Researcher: How does a nanobody grip a mostly helical surface where tryptophans and aliphatic side chains, which favour burial, lie among polar groups that need partners once water is displaced? The target is chloroplastic 30S ribosomal protein 3 from Malpighiales, possibly just one domain.

Target sequence: MEKPRIVLKLIWMHKAIGVALDQVIPGFGTIPLSPYYFWPKEDAWEQLKMLLESKPWISRKQMHILLNQATDVINLWQESKSFSMRASGVWFFGLG

Starting nanobody: QVQLVESGGGLVQAGDSLRLSCAASGRNFGYYDMGWFRQAPGKERERVASIRRLGGSTDYADSVKGRFTISRDNAKRTLYLQMNTLKPEDTAVYYCAATEFDDTRYWGQGTQVTVSS

The predicted pose of the binder on its target:
Amino acid sequence: MEKPRIVLKLIWMHKAIGVALDQVIPGFGTIPLSPYYFWPKEDAWEQLKMLLESKPWISRKQMHILLNQATDVINLWQESKSFSMRASGVWFFGLG
Amino acid sequence: QVQLVESGGGLVQAGDSLRLSCAASGRNFGYYDMGWFRQAPGKERERVASIRRLGGSTDYADSVKGRFTISRDNAKRTLYLQMNTLKPEDTAVYYCAATEFDDTRYWGQGTQVTVSS
């Protein structure tokens, strides 16, 4: 059975990082699986976890990988606030 | 896997302060929710404080609120518990704990804190 390809999509801003999940559709592009959740105003990591748990076709292994990726990018965003340089825009994360 | 080693316990007087440390080794300290637990003689192990892997969100047992502060330093792979205004009822073995997923919890070996009146 073919495993779905799911990627983390980001909006990197000065005062927030938005995280969302898209499903990759080969030959077409991506379709959204979630809205953006914005850290730190909301608990984006818990929102992603709840969303992933609600999708029975997503394996626990996939969920853990995606949640650890979310941890990595949110921490990177938090660490970047102590730098004078910041990037903004929409980014795709993961090797899906 | 993560290995946890507590330090900083000892014998102190009521009203004193003490700072516990928990050094983590192995993988990915930033992927773990962390906590301090304690077990007094004849009692079950209880949660003292916890800190989430993201955002520094913390939670405390009612008996220690306002007196204890949990913190973490991911760069040093270290969890801390600052214990102020210690009371004899805080006497216990204090354990560091880490959880990634799957409710599997990793434990240190514990450090004794004894508070005399």
């Amino acid at each position: 059975m073919e495993k779905p390809r799911i990627v983390l999509k980001l909006i990197w801003m000065h005062k927030a990082i938005g995280v969302a999940l898209d499903q990759v559709i080969p030959g077409f592009g991506t379709i959204p699986l979630s809205p953006y959740y914005f850290w730190p105003k909301e608990d984006a990591w818990e929102q992603l976890k709840m969303l992933l748990e609600s999708k029975p076709w997503i394996s626990r292994k996939q969920m853990h990988i995606l949640l650890n990726q979310a941890t990595d990018v949110i921490n990177l965003w938090q660490e970047s606030k102590s730098f004078s340089m910041r990037a903004s825009g929409v980014w795709f994360f993961g090797l899906g | 896997q993560v290995q946890l080693v507590e330090s900083g316990g000892g014998l102190v007087q009521a009203g004193d302060s003490l700072r516990l440390s928990c050094a983590a080794s192995g993988r990915n300290f930033g992927y773990y929710d962390m906590g301090w637990f304690r077990q007094a003689p004849g009692k079950e192990r209880e949660r003292v404080a916890s800190i989430r892997r993201l955002g520094g969100s913390t939670d405390y047992a009612d008996s220690v609120k306002g007196r204890f502060t949990i913190s973490r330093d991911n760069a040093k792979r270290t969890l801390y518990l600052q214990m102020n205004t210690l009371k004899p009822e805080d006497t216990a073995v204090y354990y560091c704990a880490a959880t990634e997923f799957d409710d599997t919890r990793y434990w240190g070996q514990g450090t004794q804190v004894t508070v005399s009146s």

Modeller: Nothing here is measured; all structures and binding effects are model predictions. Numbering is sequential along each chain, with no antibody scheme.

In the binder's CDR1, Tyr31 lies against target Asn68, Thr71 and Asp72, hydrogen bonding to the last. In CDR2, Arg53 rests on target Trp45, and Leu54 meets Trp39, Trp45, Thr71 and Ile74. In CDR3, Phe101 covers target Trp45, His64 and Leu67, while Asp102 forms a salt bridge with Arg60.

Researcher: Is binder Gly55 to Ser, with Ser57 to Asn, a favourable change?

Modeller: Yes, it is predicted to be favourable. Gly55 only grazes target Trp39 and Gln78, whereas serine settles against Trp39. Position 57 makes no lasting contact either way. The added packing may help, though the swaps are not separated. Both carry forward.

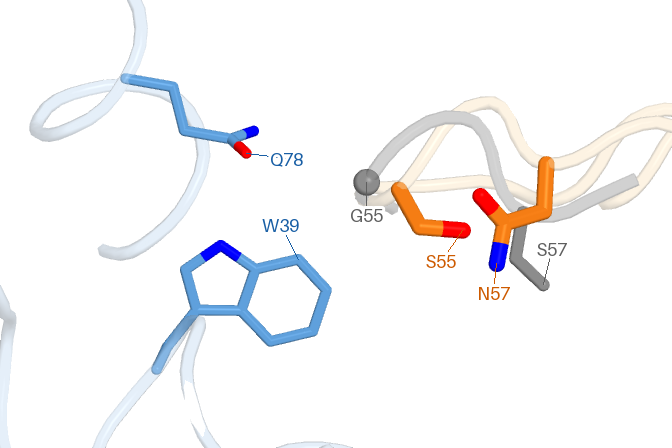
Binder Gly55 to Ser and Ser57 to Asn, with old side chains gray, new ones orange, and target Trp39 and Gln78 blue. Dashes in these pictures mark polar contacts in a single prediction; the text goes by what most predictions agree on, which may be fewer bonds.

Researcher: What is the net effect of binder Arg53 to Met with Phe101 to Leu?

Modeller: A large predicted loss, with no reliable placement of the binder. Arg53 lies on target Trp45, and Phe101 at this stage on His64 and Leu67. Methionine removes a charge and leucine a ring, but either swap could be responsible.

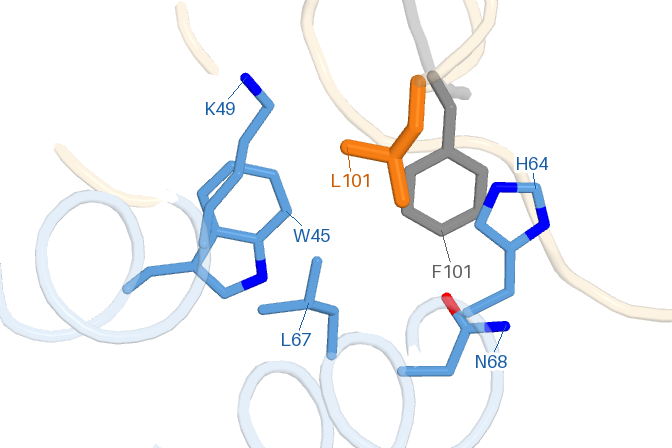
Binder Phe101 to Leu, with target Trp45, His64 and Leu67.

Researcher: Is Phe101 to Leu worth making alone?

Modeller: Probably not here; binding is predicted to fall sharply. Leucine keeps target His64 and Leu67 and adds Trp45, while binder Glu100 loses its hydrogen bond to target Asn68. Those contacts do not readily explain so large a drop.

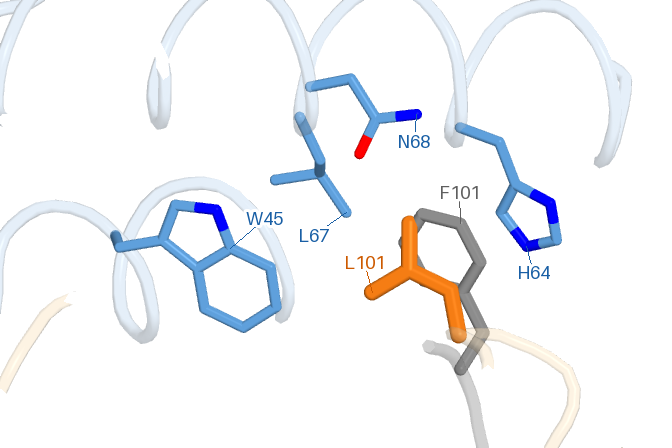
Binder Phe101 to Leu, near target Trp45, His64, Leu67 and Asn68.

Researcher: Binder Leu54 to Arg: good idea or bad?

Modeller: Bad; predicted binding drops steeply, and the binding geometry becomes uncertain. Leucine sits among target Trp39, Trp45, Thr71 and Ile74, a largely nonpolar pocket that probably suits neither arginine's length nor its charge.

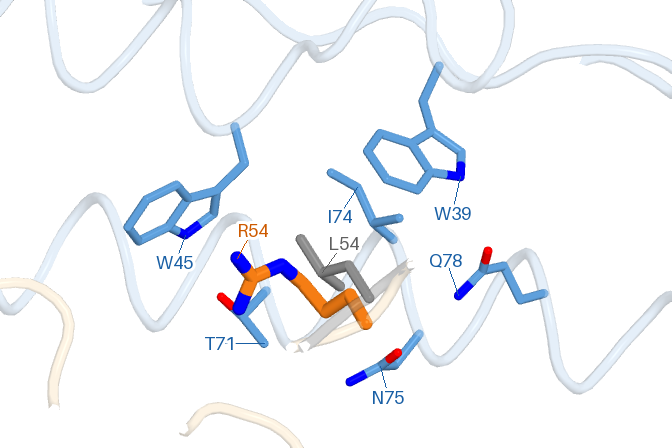
Binder Leu54 to Arg, laid onto the earlier pose, among target Trp39, Trp45, Thr71 and Ile74.

Researcher: Would Leu54 to Phe help or hurt?

Modeller: It is expected to hurt badly, leaving no trustworthy arrangement. Phenylalanine is hydrophobic too, so that property alone is insufficient. Its rigid ring may be too bulky for leucine's place beside the target's tryptophans.

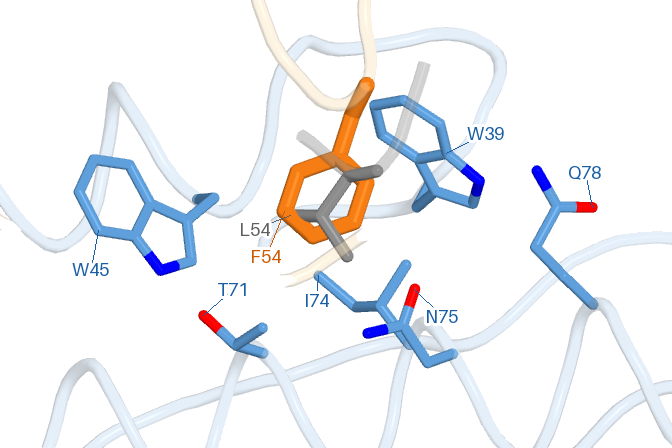
Binder Leu54 to Phe, with target Trp39, Trp45, Thr71 and Ile74.

Researcher: Where does binder Tyr31 to Arg with Leu54 to Tyr land against the best design so far?

Modeller: Far below it in predicted binding, without a dependable pose. Arginine could in principle pair with target Asp72, but it replaces a tyrosine that both packs and hydrogen bonds there. Position 54 again receives a ring. Either could be costly.

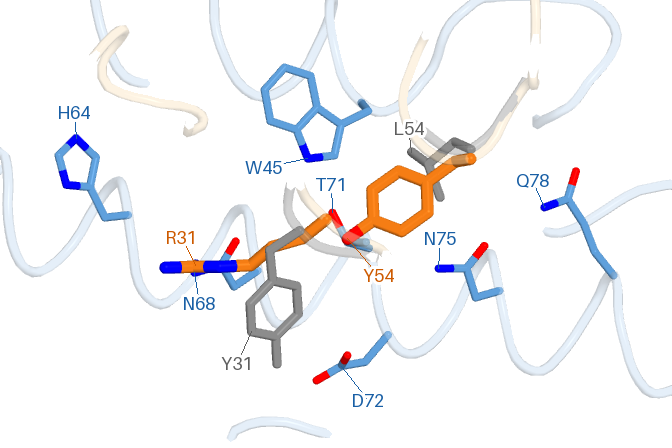
Binder Tyr31 to Arg and Leu54 to Tyr, laid onto the earlier pose, with target Trp45, Asn68, Thr71 and Asp72.

Researcher: Is binder Leu54 to Met with Phe101 to Tyr favourable?

Modeller: No, it is computed to be strongly unfavourable, and the binder's position is unresolved. Methionine puts a longer, unbranched chain in the tryptophan pocket, while tyrosine adds a hydroxyl to the ring beside target His64 and Leu67. Their effects cannot be untangled.

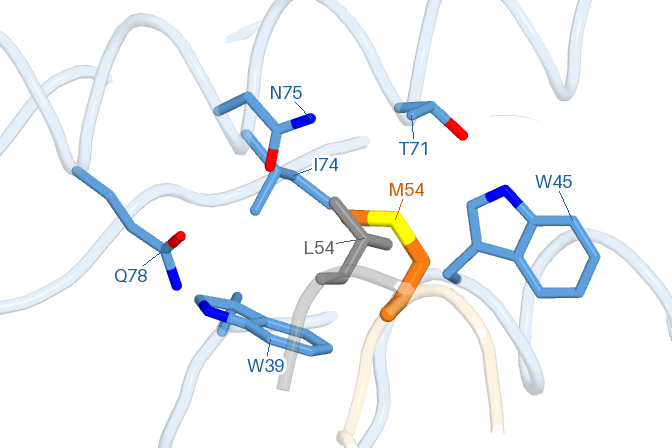
Binder Leu54 to Met, with target Trp39, Trp45, Thr71 and Ile74.

Researcher: What is the net effect of Leu54 to Val?

Modeller: A predicted gain. Valine reaches the same target residues, Trp39, Trp45, Thr71 and Ile74, with one carbon fewer. The contacts alone do not explain the gain, but alongside the larger replacements it suggests a tight pocket favouring a compact hydrophobe. Val54 joins the best design so far.

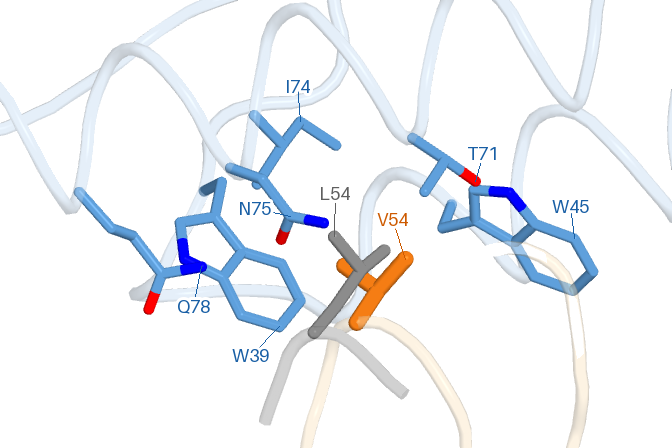
Binder Leu54 to Val, among target Trp39, Trp45, Thr71 and Ile74.

Researcher: Is binder Ser55 to Gly with Phe101 to Leu worthwhile now?

Modeller: Probably, yes; a gain is predicted. Position 55 trades serine's contact with target Trp39 for backbone hydrogen bonds to Asn75 and Gln78. Leu101 keeps target His64 and Leu67, exchanging Asn68 for Trp45. Binder Arg52 gains a salt bridge to target Asp43, and binder Arg53 adds contact with Thr71 and a backbone hydrogen bond to Asn75. Binder Glu100 again loses its bond to Asn68.

Leu101 fares poorly beside Leu54 and Ser55, so context evidently matters. Perhaps Val54 and Gly55 together let CDR2 settle closer, since Gly55 lacks these bonds in the starting design. Neither swap earns sole credit, and both carry forward.

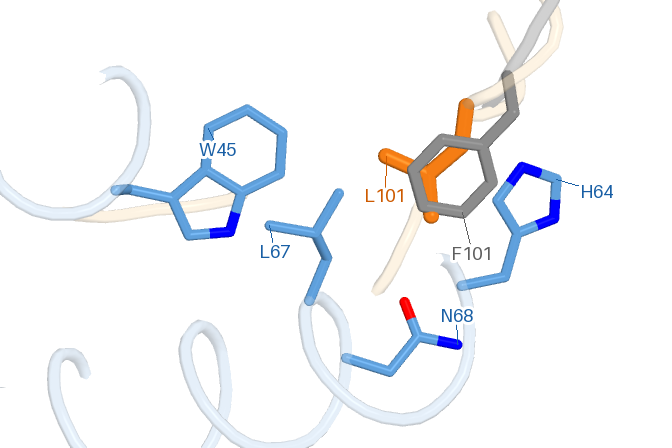
Binder Phe101 to Leu, beside target Trp45, His64, Leu67 and Asn68.

Researcher: Binder Leu101 to Arg with Asp102 to Asn: good idea or bad?

Modeller: Bad; modelled binding falls heavily, and no credible pose emerges. Asp102 now only brushes target His64, whereas Leu101 covers Trp45, His64 and Leu67. A charge on that largely nonpolar patch is the likelier culprit, though it is not isolated.

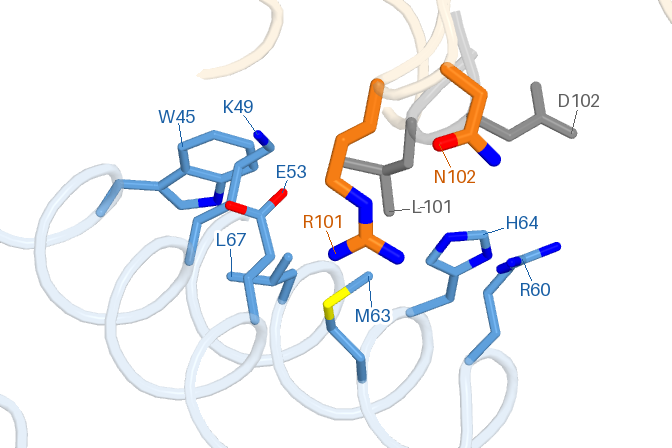
Binder Leu101 to Arg and Asp102 to Asn, laid onto the earlier pose, with target Trp45, Arg60, His64 and Leu67.

Researcher: Would binder Gly55 to His with Leu101 to Gln help or hurt?

Modeller: The prediction is that it hurts greatly, with the docking left uncertain. Histidine may crowd the backbone's approach to target Asn75 and Gln78, and glutamine brings a polar amide to leucine's patch. Both could contribute.

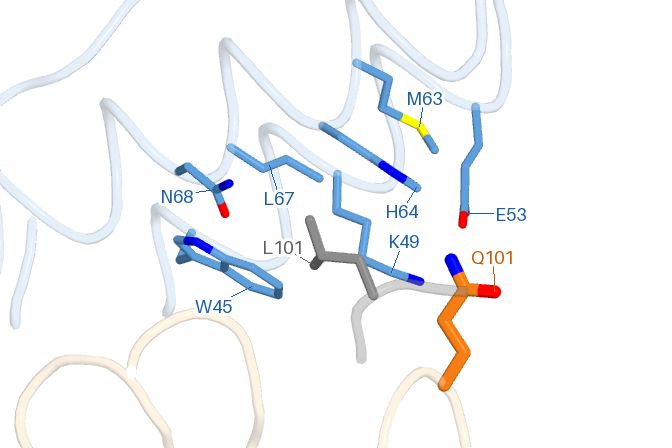
Binder Leu101 to Gln, laid onto the earlier pose, near target Trp45, His64 and Leu67.

Researcher: Where does binder Gly30 to Thr with Leu101 to Lys land?

Modeller: Far below the best design so far, by prediction, and the binder cannot be placed with confidence. Gly30 just skims target Thr71. Lysine may be costly to bury against target Trp45 and Leu67, though every polar replacement at 101 comes with a second swap.

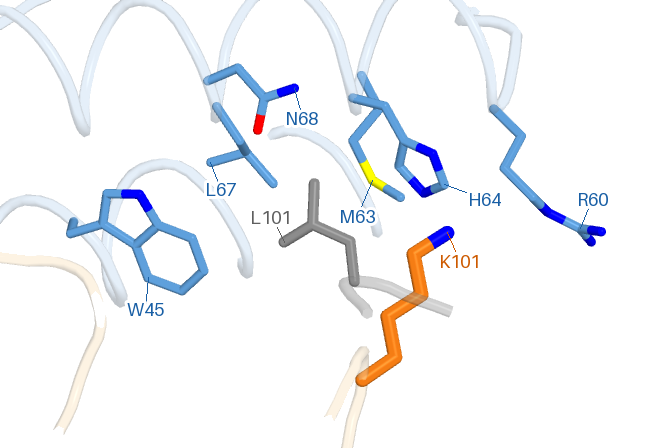
Binder Leu101 to Lys, laid onto the earlier pose, near target Trp45, His64 and Leu67.

Researcher: Is binder Tyr31 to Ser with Gly55 to Met favourable?

Modeller: No, it is predicted to be highly unfavourable, with no clear binding mode. Serine keeps a hydroxyl but lacks tyrosine's reach across target Asn68, Thr71 and Asp72. Methionine adds bulk where the backbone meets target Asn75 and Gln78. Either might undo the fit.

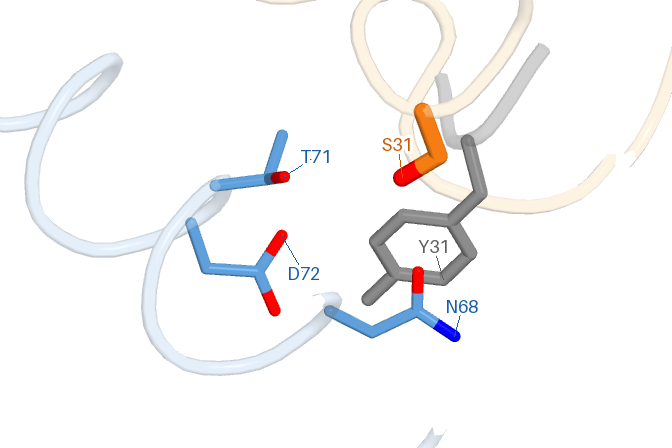
Binder Tyr31 to Ser, with target Asn68, Thr71 and Asp72.

Researcher: What is the net effect of Gly55 to Val alone?

Modeller: A large computed loss. Valine touches target Trp39 and Asp43, but the backbone hydrogen bonds to Asn75 and Gln78 vanish, and binder Arg53 leaves Thr71. This arrangement of the loop seems to depend on glycine's small size or backbone freedom, and the new packing does not compensate.

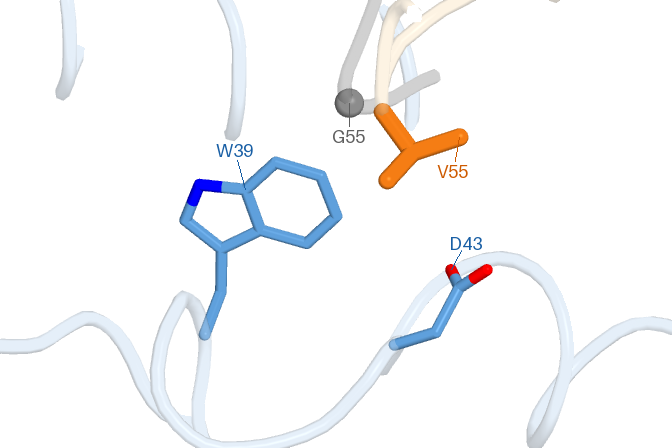
Binder Gly55 to Val, with the old binder laid onto the new pose, near target Trp39 and Asp43.

Researcher: Is binder Arg53 to Asn with Asn57 to Leu worth it?

Modeller: Probably not; a steep decline is expected. Asn53 only glances off target Trp45 and Thr71, where arginine lies firmly, and the backbone bonds from binder 53 to Asn75 and Gly55 to Gln78 disappear. Position 57 merely loses a faint touch on target Trp39. That suggests arginine's long side chain steadies the loop, though the swaps come together.

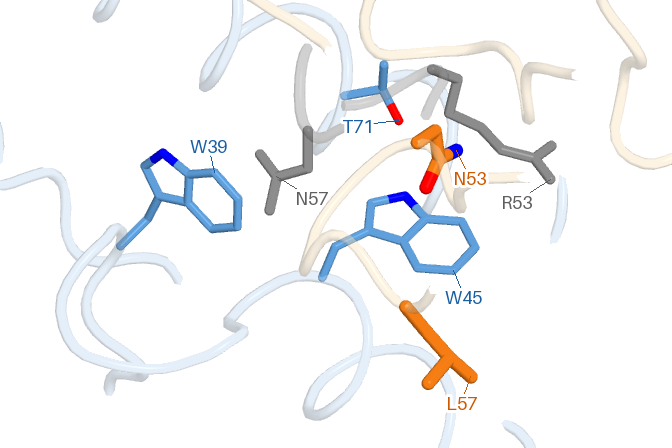
Binder Arg53 to Asn and Asn57 to Leu, with target Trp39, Trp45 and Thr71.

Researcher: Binder Tyr31 to Ile with Arg52 to Thr: good idea or bad?

Modeller: Bad; predicted binding drops sharply, and the binder shifts. Ile31 moves to target His64, Leu67 and Asn68, without the Asp72 hydrogen bond, and Thr52 cannot keep the Asp43 salt bridge. Binder Asn28 picks up target His64 and Asn68, and binder Phe29 gains a backbone bond to Asn68. Meanwhile binder Arg53 loses Thr71 and Leu101 loses Leu67. The two lost polar links may help hold the binder in register.

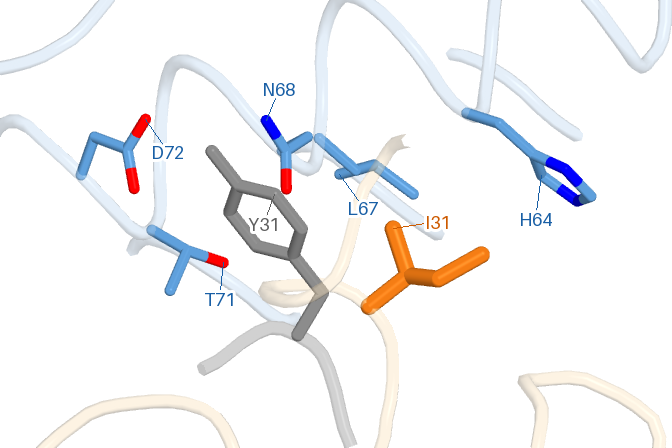
Binder Tyr31 to Ile, with target His64, Leu67, Asn68, Thr71 and Asp72.

Researcher: Which design is best overall?

Modeller: The one carrying Leu54 to Val, Ser57 to Asn and Phe101 to Leu, with Gly55 restored. It is predicted to bind far better than the start, with a confidently modelled interface.

Final nanobody: QVQLVESGGGLVQAGDSLRLSCAASGRNFGYYDMGWFRQAPGKERERVASIRRVGGNTDYADSVKGRFTISRDNAKRTLYLQMNTLKPEDTAVYYCAATELDDTRYWGQGTQVTVSS

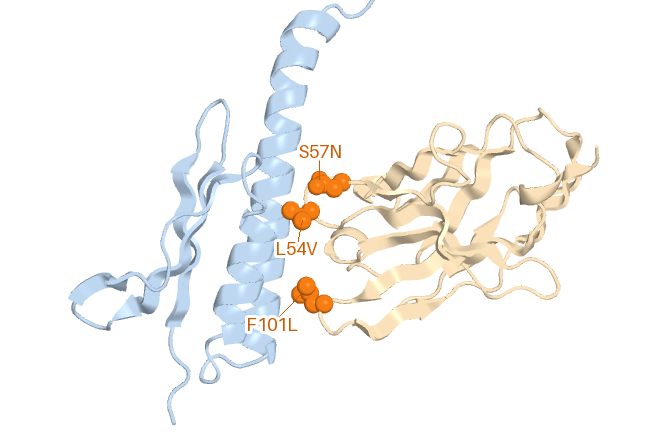
The final complex, with the target pale blue, the binder pale orange, and side chains differing from the start as orange spheres.

Researcher: What does this target want from a binder?

Modeller: The predictions favour two compact hydrophobes: binder Val54 against target Trp39, Trp45 and Ile74, and Leu101 against Trp45, His64 and Leu67, the latter only alongside Val54 and Gly55 in these variants. Around them, they favour Tyr31 for packing and its hydrogen bond to target Asp72, Arg52 for the Asp43 salt bridge, Arg53 for its reach across Trp45 and Thr71, and Gly55 for backbone bonds to Asn75 and Gln78.

They argue against rings or charge at binder position 54 and bulk at 55. Less firmly, because those swaps are paired, they also disfavour polar side chains at 101 and replacing Tyr31, Arg52 or Arg53.